The target was a thioredoxin domain-containing protein from Sordariomycetes.

Target sequence: MPRLSTVTHPRSWVVQFADKKVVLVSVPGAFTGTCSEKHLPGYLANLAKFKEKGVDKIVVIAYNDAYVMSAWGKAHGVQGDDILFFTDTNTEFSKRLGWMKGERTARYALVVDHETITYAEKEPAREVTVSSADAVLAAL

Starting binder, the initial reference: QREELIKELFESLSEEDKEYVRKNVEKIDIPDAYFIKGNKLFILALLFPKDDPDKPARIVALERKLQ

All structures and binding outcomes were predicted by modelling, not measured.

## Mutant 1: I59M

Versus the reference, I59M was predicted to bind far worse. In binder strand 4, Ile59 had packed against target Phe93, Val112 and Ile117 and formed a backbone hydrogen bond with Glu115. The mutant could not be placed reliably, suggesting that flexible methionine fitted this hydrophobic patch less well than branched isoleucine.

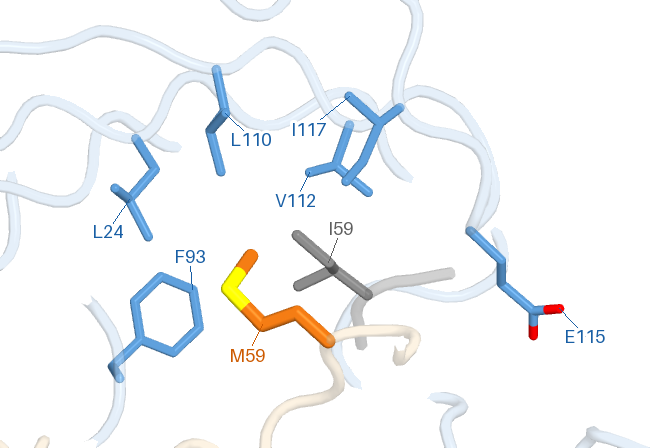
I59M near target Phe93, Val112 and Ile117, with the old side chain gray, the new one orange and target residues blue. Here and below, any dashes link polar atoms that lie close in one sampled model; some don't hold up in repeat predictions, and the text doesn't count them.

## Mutant 2: E63S

Once E63S was introduced, the modelled interaction weakened sharply. Binder Glu63, in strand 4, had hydrogen-bonded to target Gln16 and paired with the Val14 backbone. No dependable binding mode remained, perhaps because serine was too short to reach Gln16.

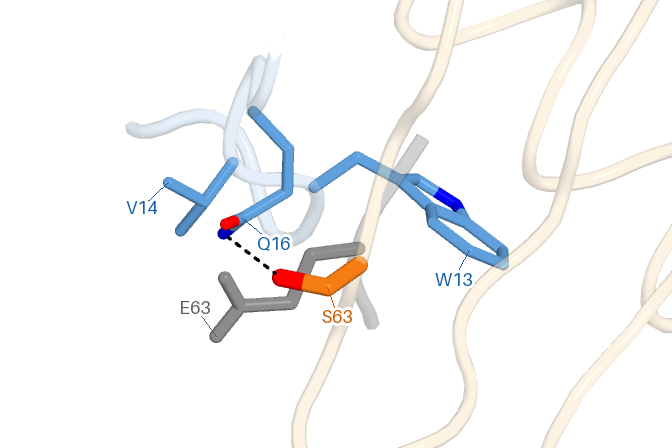
E63S beside target Trp13, Val14 and Gln16.

## Mutant 3: R64E

Applied to the reference, R64E strongly disfavored predicted binding. Binder Arg64, in strand 4, had rested against target Arg11 and Trp13. Glutamate might have relieved repulsion from Arg11, yet the complex became uncertain, so arginine's packing may have outweighed its unfavorable charge.

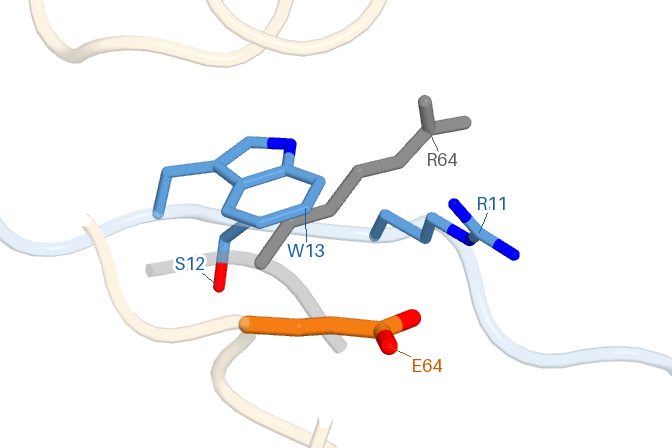
R64E beside target Arg11, Ser12 and Trp13.

## Mutant 4: I30L

The binder was changed by I30L, and severe impairment of predicted binding followed. Ile30, in a binder loop, had made no steady target contact, so the contacts did not explain why the mutant lacked a reliable placement.

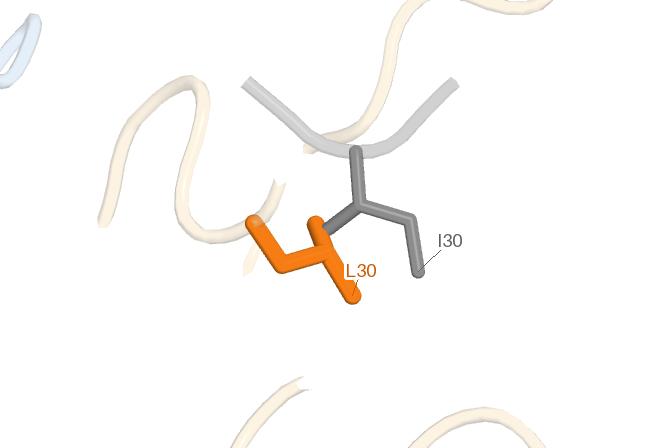
I30L, with no target residue close enough to be drawn.

## Mutant 5: A33N/A61M

With A33N/A61M, the binder was expected to hold the target much more loosely. Its Ala33 (strand 2) had touched target Asp88, while its Ala61 (strand 4) had met target Phe17 and the Gln16 backbone. No clear binding mode emerged. Either larger side chain might have caused crowding, but their effects were not separated.

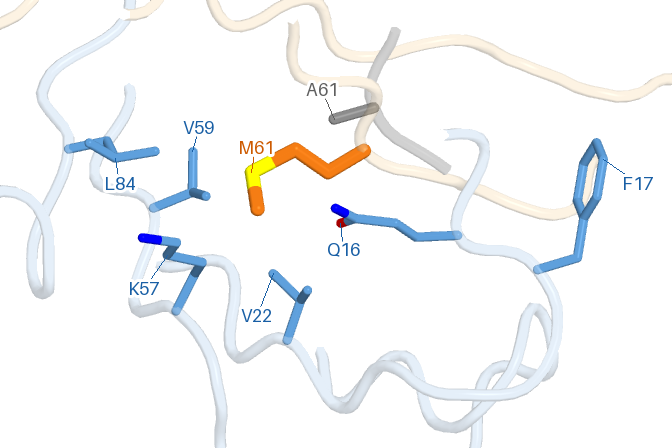
A61M near target Gln16, Phe17 and Val22.

## Mutant 6: K37M

Predicted binding by K37M trailed far behind that of the reference. Binder Lys37, in strand 2, had formed a salt bridge with target Asp81. Methionine offered similar length without the charge, which plausibly explained the poorly defined complex.

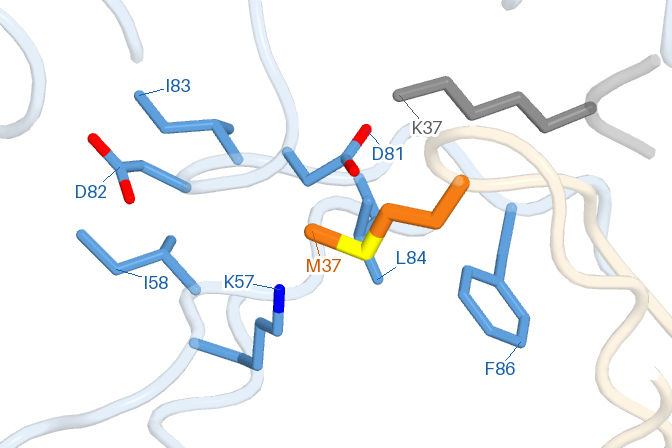
K37M overlaid on the reference pose, near target Asp81, Leu84 and Phe86.

## Mutant 7: L9G

Relative to the reference, L9G was computed to bind far worse. Leu9, in binder helix 1, had leaned on target Trp13. Glycine removed the side chain and may also have destabilized the helix, leaving the binder's position uncertain.

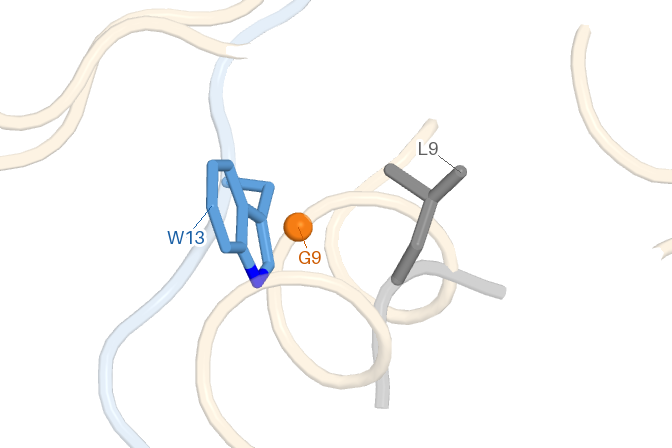
L9G overlaid on the reference pose, beside target Trp13.

## Mutant 8: L9V

On introduction of L9V, the predicted interaction strengthened. Valine preserved the packing between binder helix 1 and target Trp13, while binder Arg58 gained a hydrogen bond to the backbone of target His114. A smaller hydrophobic side chain apparently sufficed, although the local contacts did not explain the gain. This mutant became the reference.

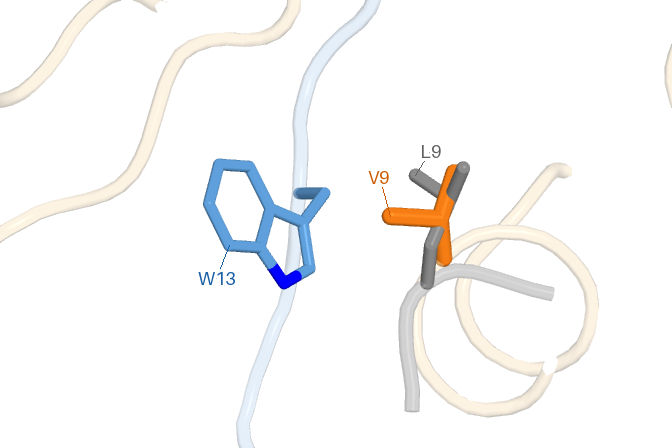
L9V beside target Trp13.

## Mutant 9: L13Q/L41H

Applied to the new reference, L13Q/L41H greatly disfavored modelled binding. Binder Leu13, in a loop, had only grazed target Val15, whereas binder Leu41, in strand 3, had packed against target Trp13. No convincing complex was obtained. Added polarity at either site might have disturbed the interface or the fold.

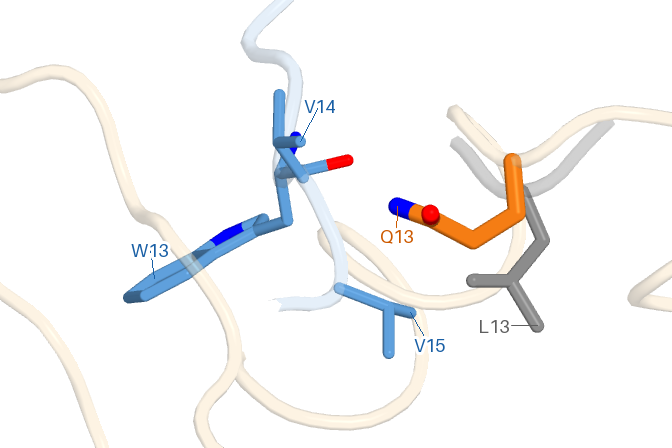
L13Q overlaid on the reference pose, near target Trp13, Val14 and Val15.

## Mutant 10: L46S

The L46S substitution brought a large impairment in predicted binding. Leu46, in binder strand 3, had lain against target Arg96. Small, polar serine probably could not cover the arginine's aliphatic stem, and the binding mode was unresolved.

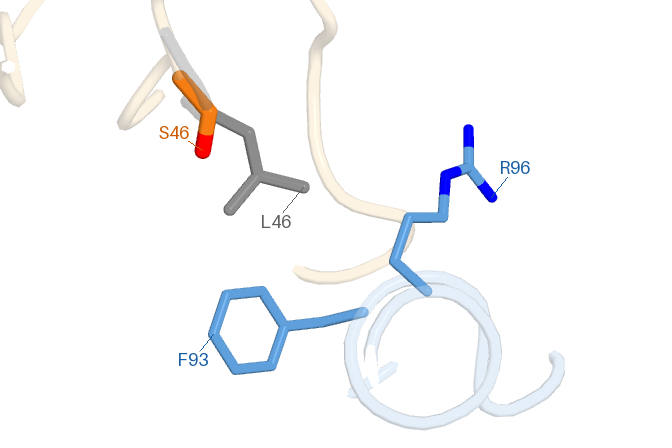
L46S overlaid on the reference pose, near target Phe93 and Arg96.

## Mutant 11: A33G

Carrying A33G, the binder was predicted to bind much more loosely. Its Ala33, in strand 2, had contacted target Asp88 and Phe93. Loss of the methyl group, greater backbone flexibility or both could have accounted for the mutant's unreliable placement.

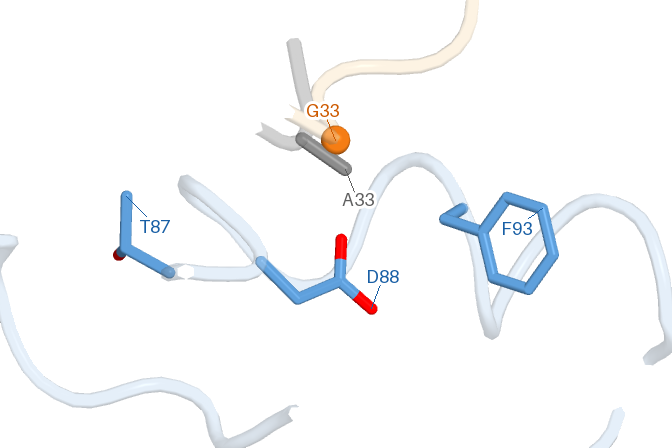
A33G overlaid on the reference pose, near target Thr87, Asp88 and Phe93.

## Mutant 12: L44V

Computed binding by L44V surpassed that of the reference. In binder strand 3, Leu44 had contacted target Phe86 and Phe93, whereas valine kept only Phe93. Binder Phe48 and Pro56 gained packing against target Arg96 and Leu97, respectively, suggesting that the shorter side chain let the interface resettle.

There were apparent costs: binder Val9, Ser12 and Arg58 lost their respective contacts with target Trp13, Ser12 and His114, and binder Asp17 approached the like-charged target Glu115. The mutant, carrying L9V/L44V, became the reference.

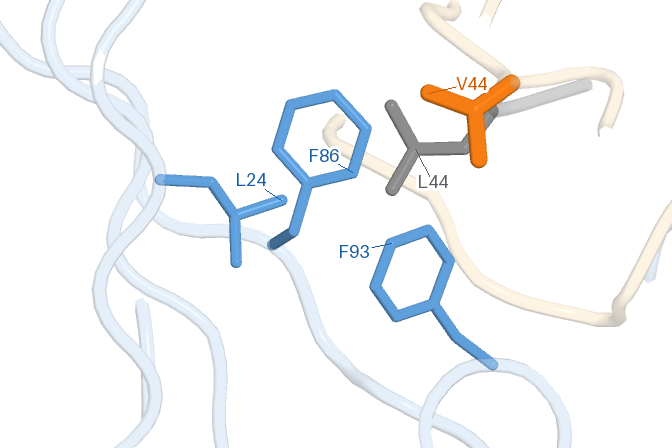
L44V near target Leu24, Phe86 and Phe93.

## Mutant 13: L46W

Compared with the reference, L46W was predicted to bind far worse. Binder Leu46 had by then packed against both target Phe93 and Arg96. Tryptophan gave no trustworthy complex and may have been too bulky. Together with L46S, this suggested a need for a medium-sized hydrophobic residue.

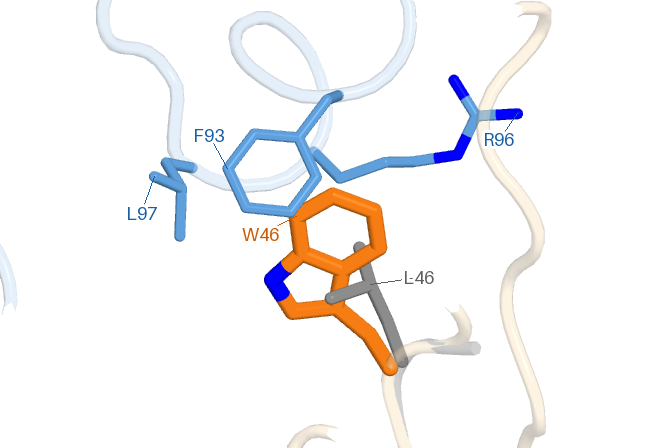
L46W overlaid on the reference pose, near target Phe93, Arg96 and Leu97.

## Mutant 14: K37Y

Once K37Y was introduced, the computed interaction weakened greatly. Binder Lys37 had combined its salt bridge to target Asp81 with a hydrogen bond to the Gly80 backbone. Tyrosine, like methionine, left the placement in doubt, consistent with a need for positive charge.

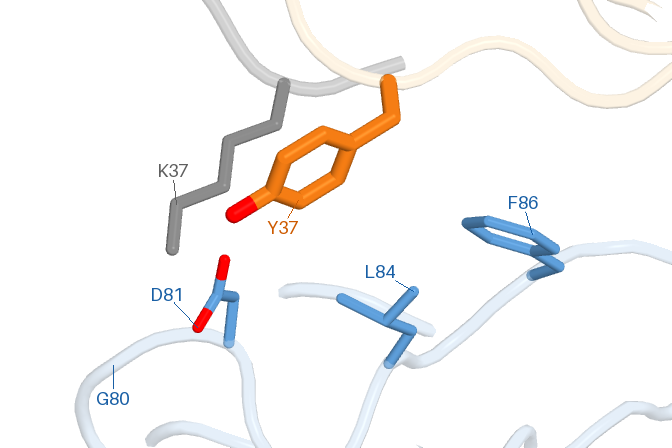
K37Y near target Gly80, Asp81, Leu84 and Phe86.

## Mutant 15: A33F/Y34P

In the reference background, A33F/Y34P heavily disfavored predicted binding. In binder strand 2, Ala33 had lightly brushed target residues including Asp88 and Phe93, while Tyr34 had contacted target Ala66 and paired with the Thr87 backbone. The mutant complex was ill-defined. Phenylalanine's bulk or proline's missing amide hydrogen could have been responsible.

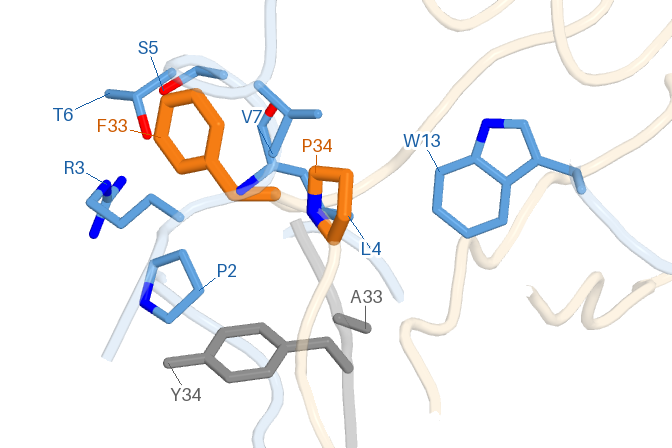
A33F/Y34P overlaid on the reference pose, with target Pro2 through Val7 and Trp13.

## Mutant 16: I36L

The binder was altered by I36L, and modelled binding was severely impaired. Its Ile36, in strand 2, had touched target Met1 and Pro2. Leucine yielded no reliable arrangement, possibly because β-branched isoleucine better supported the strand.

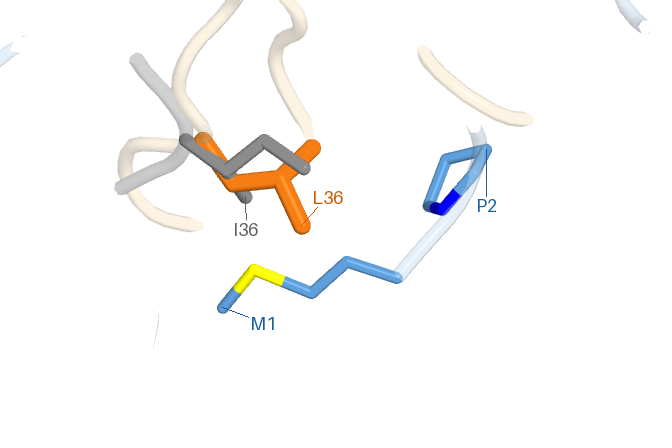
I36L overlaid on the reference pose, beside target Met1 and Pro2.

## Mutant 17: F35L/A61I

With F35L/A61I, the binder was expected to hold the target more tightly. In its strand 2, Leu35 kept phenylalanine's contacts with target Leu84 and Phe86 but lost Phe85. In its strand 4, Ile61 retained the backbone bond to target Gln16 and packing against Phe17, and newly reached Val22. Binder Arg58 gained a salt bridge, and binder Val60 a packing contact, with target Glu115.

Better filling of the hydrophobic space near Val22 may have helped, but neither substitution was tested alone. Both were carried into the reference.

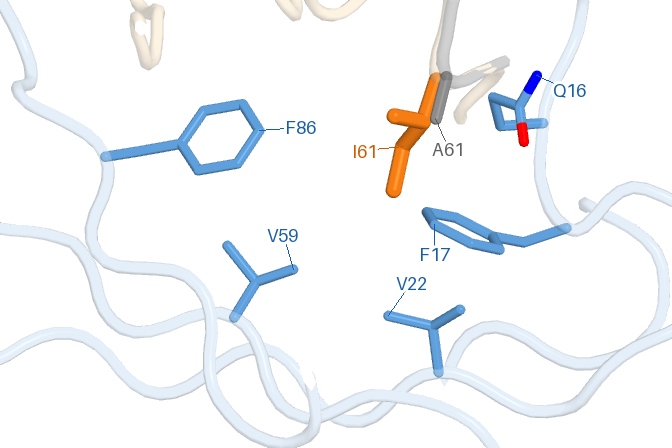
A61I near target Gln16, Phe17 and Val22.

## Mutant 18: Y34N/I43L

Predicted binding by Y34N/I43L fell far short of the reference. Binder Tyr34 (strand 2) had packed against target Ala66 and Thr87 and bonded to the latter's backbone, while binder Ile43 (strand 3) had met target Trp13. The uncertain complex could have reflected either loss of the aromatic ring or altered branching beside Trp13.

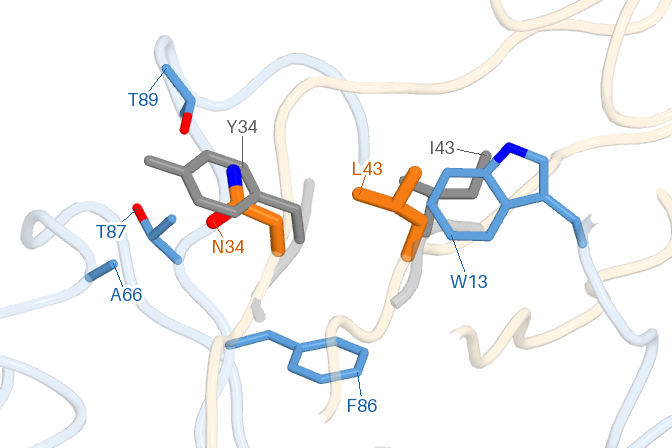
Y34N/I43L with target Trp13, Ala66 and Thr87.

## Mutant 19: L35P

Versus the reference, L35P was computed to bind far worse. In binder strand 2, proline kept leucine's contact with target Phe86 but lost Leu84. Binder Asp32 also lost its backbone hydrogen bonds to target Thr89, and binder Arg2 its salt bridge to target Glu92. Proline probably distorted the strand and disturbed the adjoining loop.

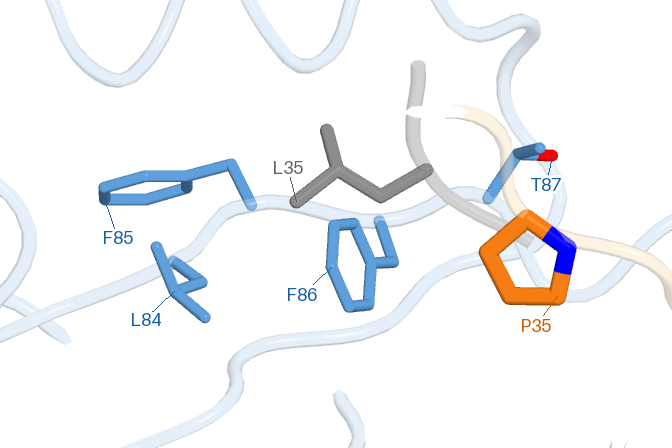
L35P near target Leu84, Phe85, Phe86 and Thr87.

## Final design and target preferences

The best design was mutant 17, which carried L9V/F35L/L44V/A61I. Its interface was modelled with confidence, and it was predicted to bind far better than the starting binder.

Final sequence: QREELIKEVFESLSEEDKEYVRKNVEKIDIPDAYLIKGNKLFIVALLFPKDDPDKPARIVILERKLQ

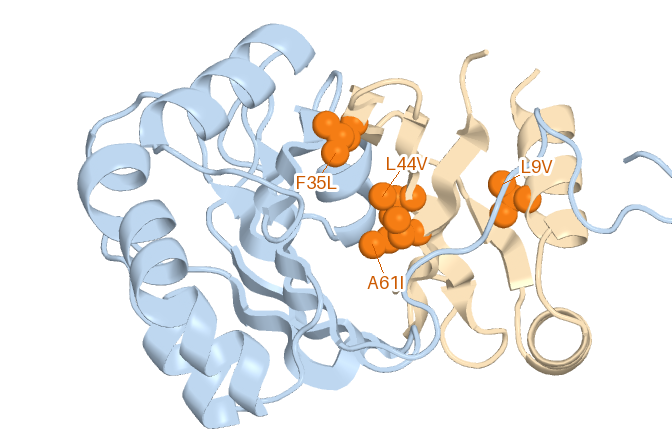
The final complex, with the target pale blue, the binder pale orange and side chains that differ from the start shown as orange spheres.

The predictions favored a binder whose strands 2 and 4 paired with the target backbone and presented closely fitted hydrophobic side chains. Around target Phe93, these were small Ala33, compact Val44 and medium-sized Leu46 and Ile59. Binder Leu35, against target Leu84 and Phe86, and binder Ile61, against target Phe17 and Val22, were favored as a pair. Binder Leu41, Ile43 and Leu62 helped cover target Trp13, and valine was preferred at binder position 9. Among polar residues, the models favored positive Lys37 opposite target Asp81, long Glu63 beside target Gln16, and Arg64 against target Arg11 and Trp13.

The predictions argued against glycine at binder positions 9 and 33, proline in strand 2, an uncharged residue at 37, charge reversal at 64 and large size changes at 46. They also favored keeping isoleucine at 30, 36 and 59, where even conservative substitutions were costly.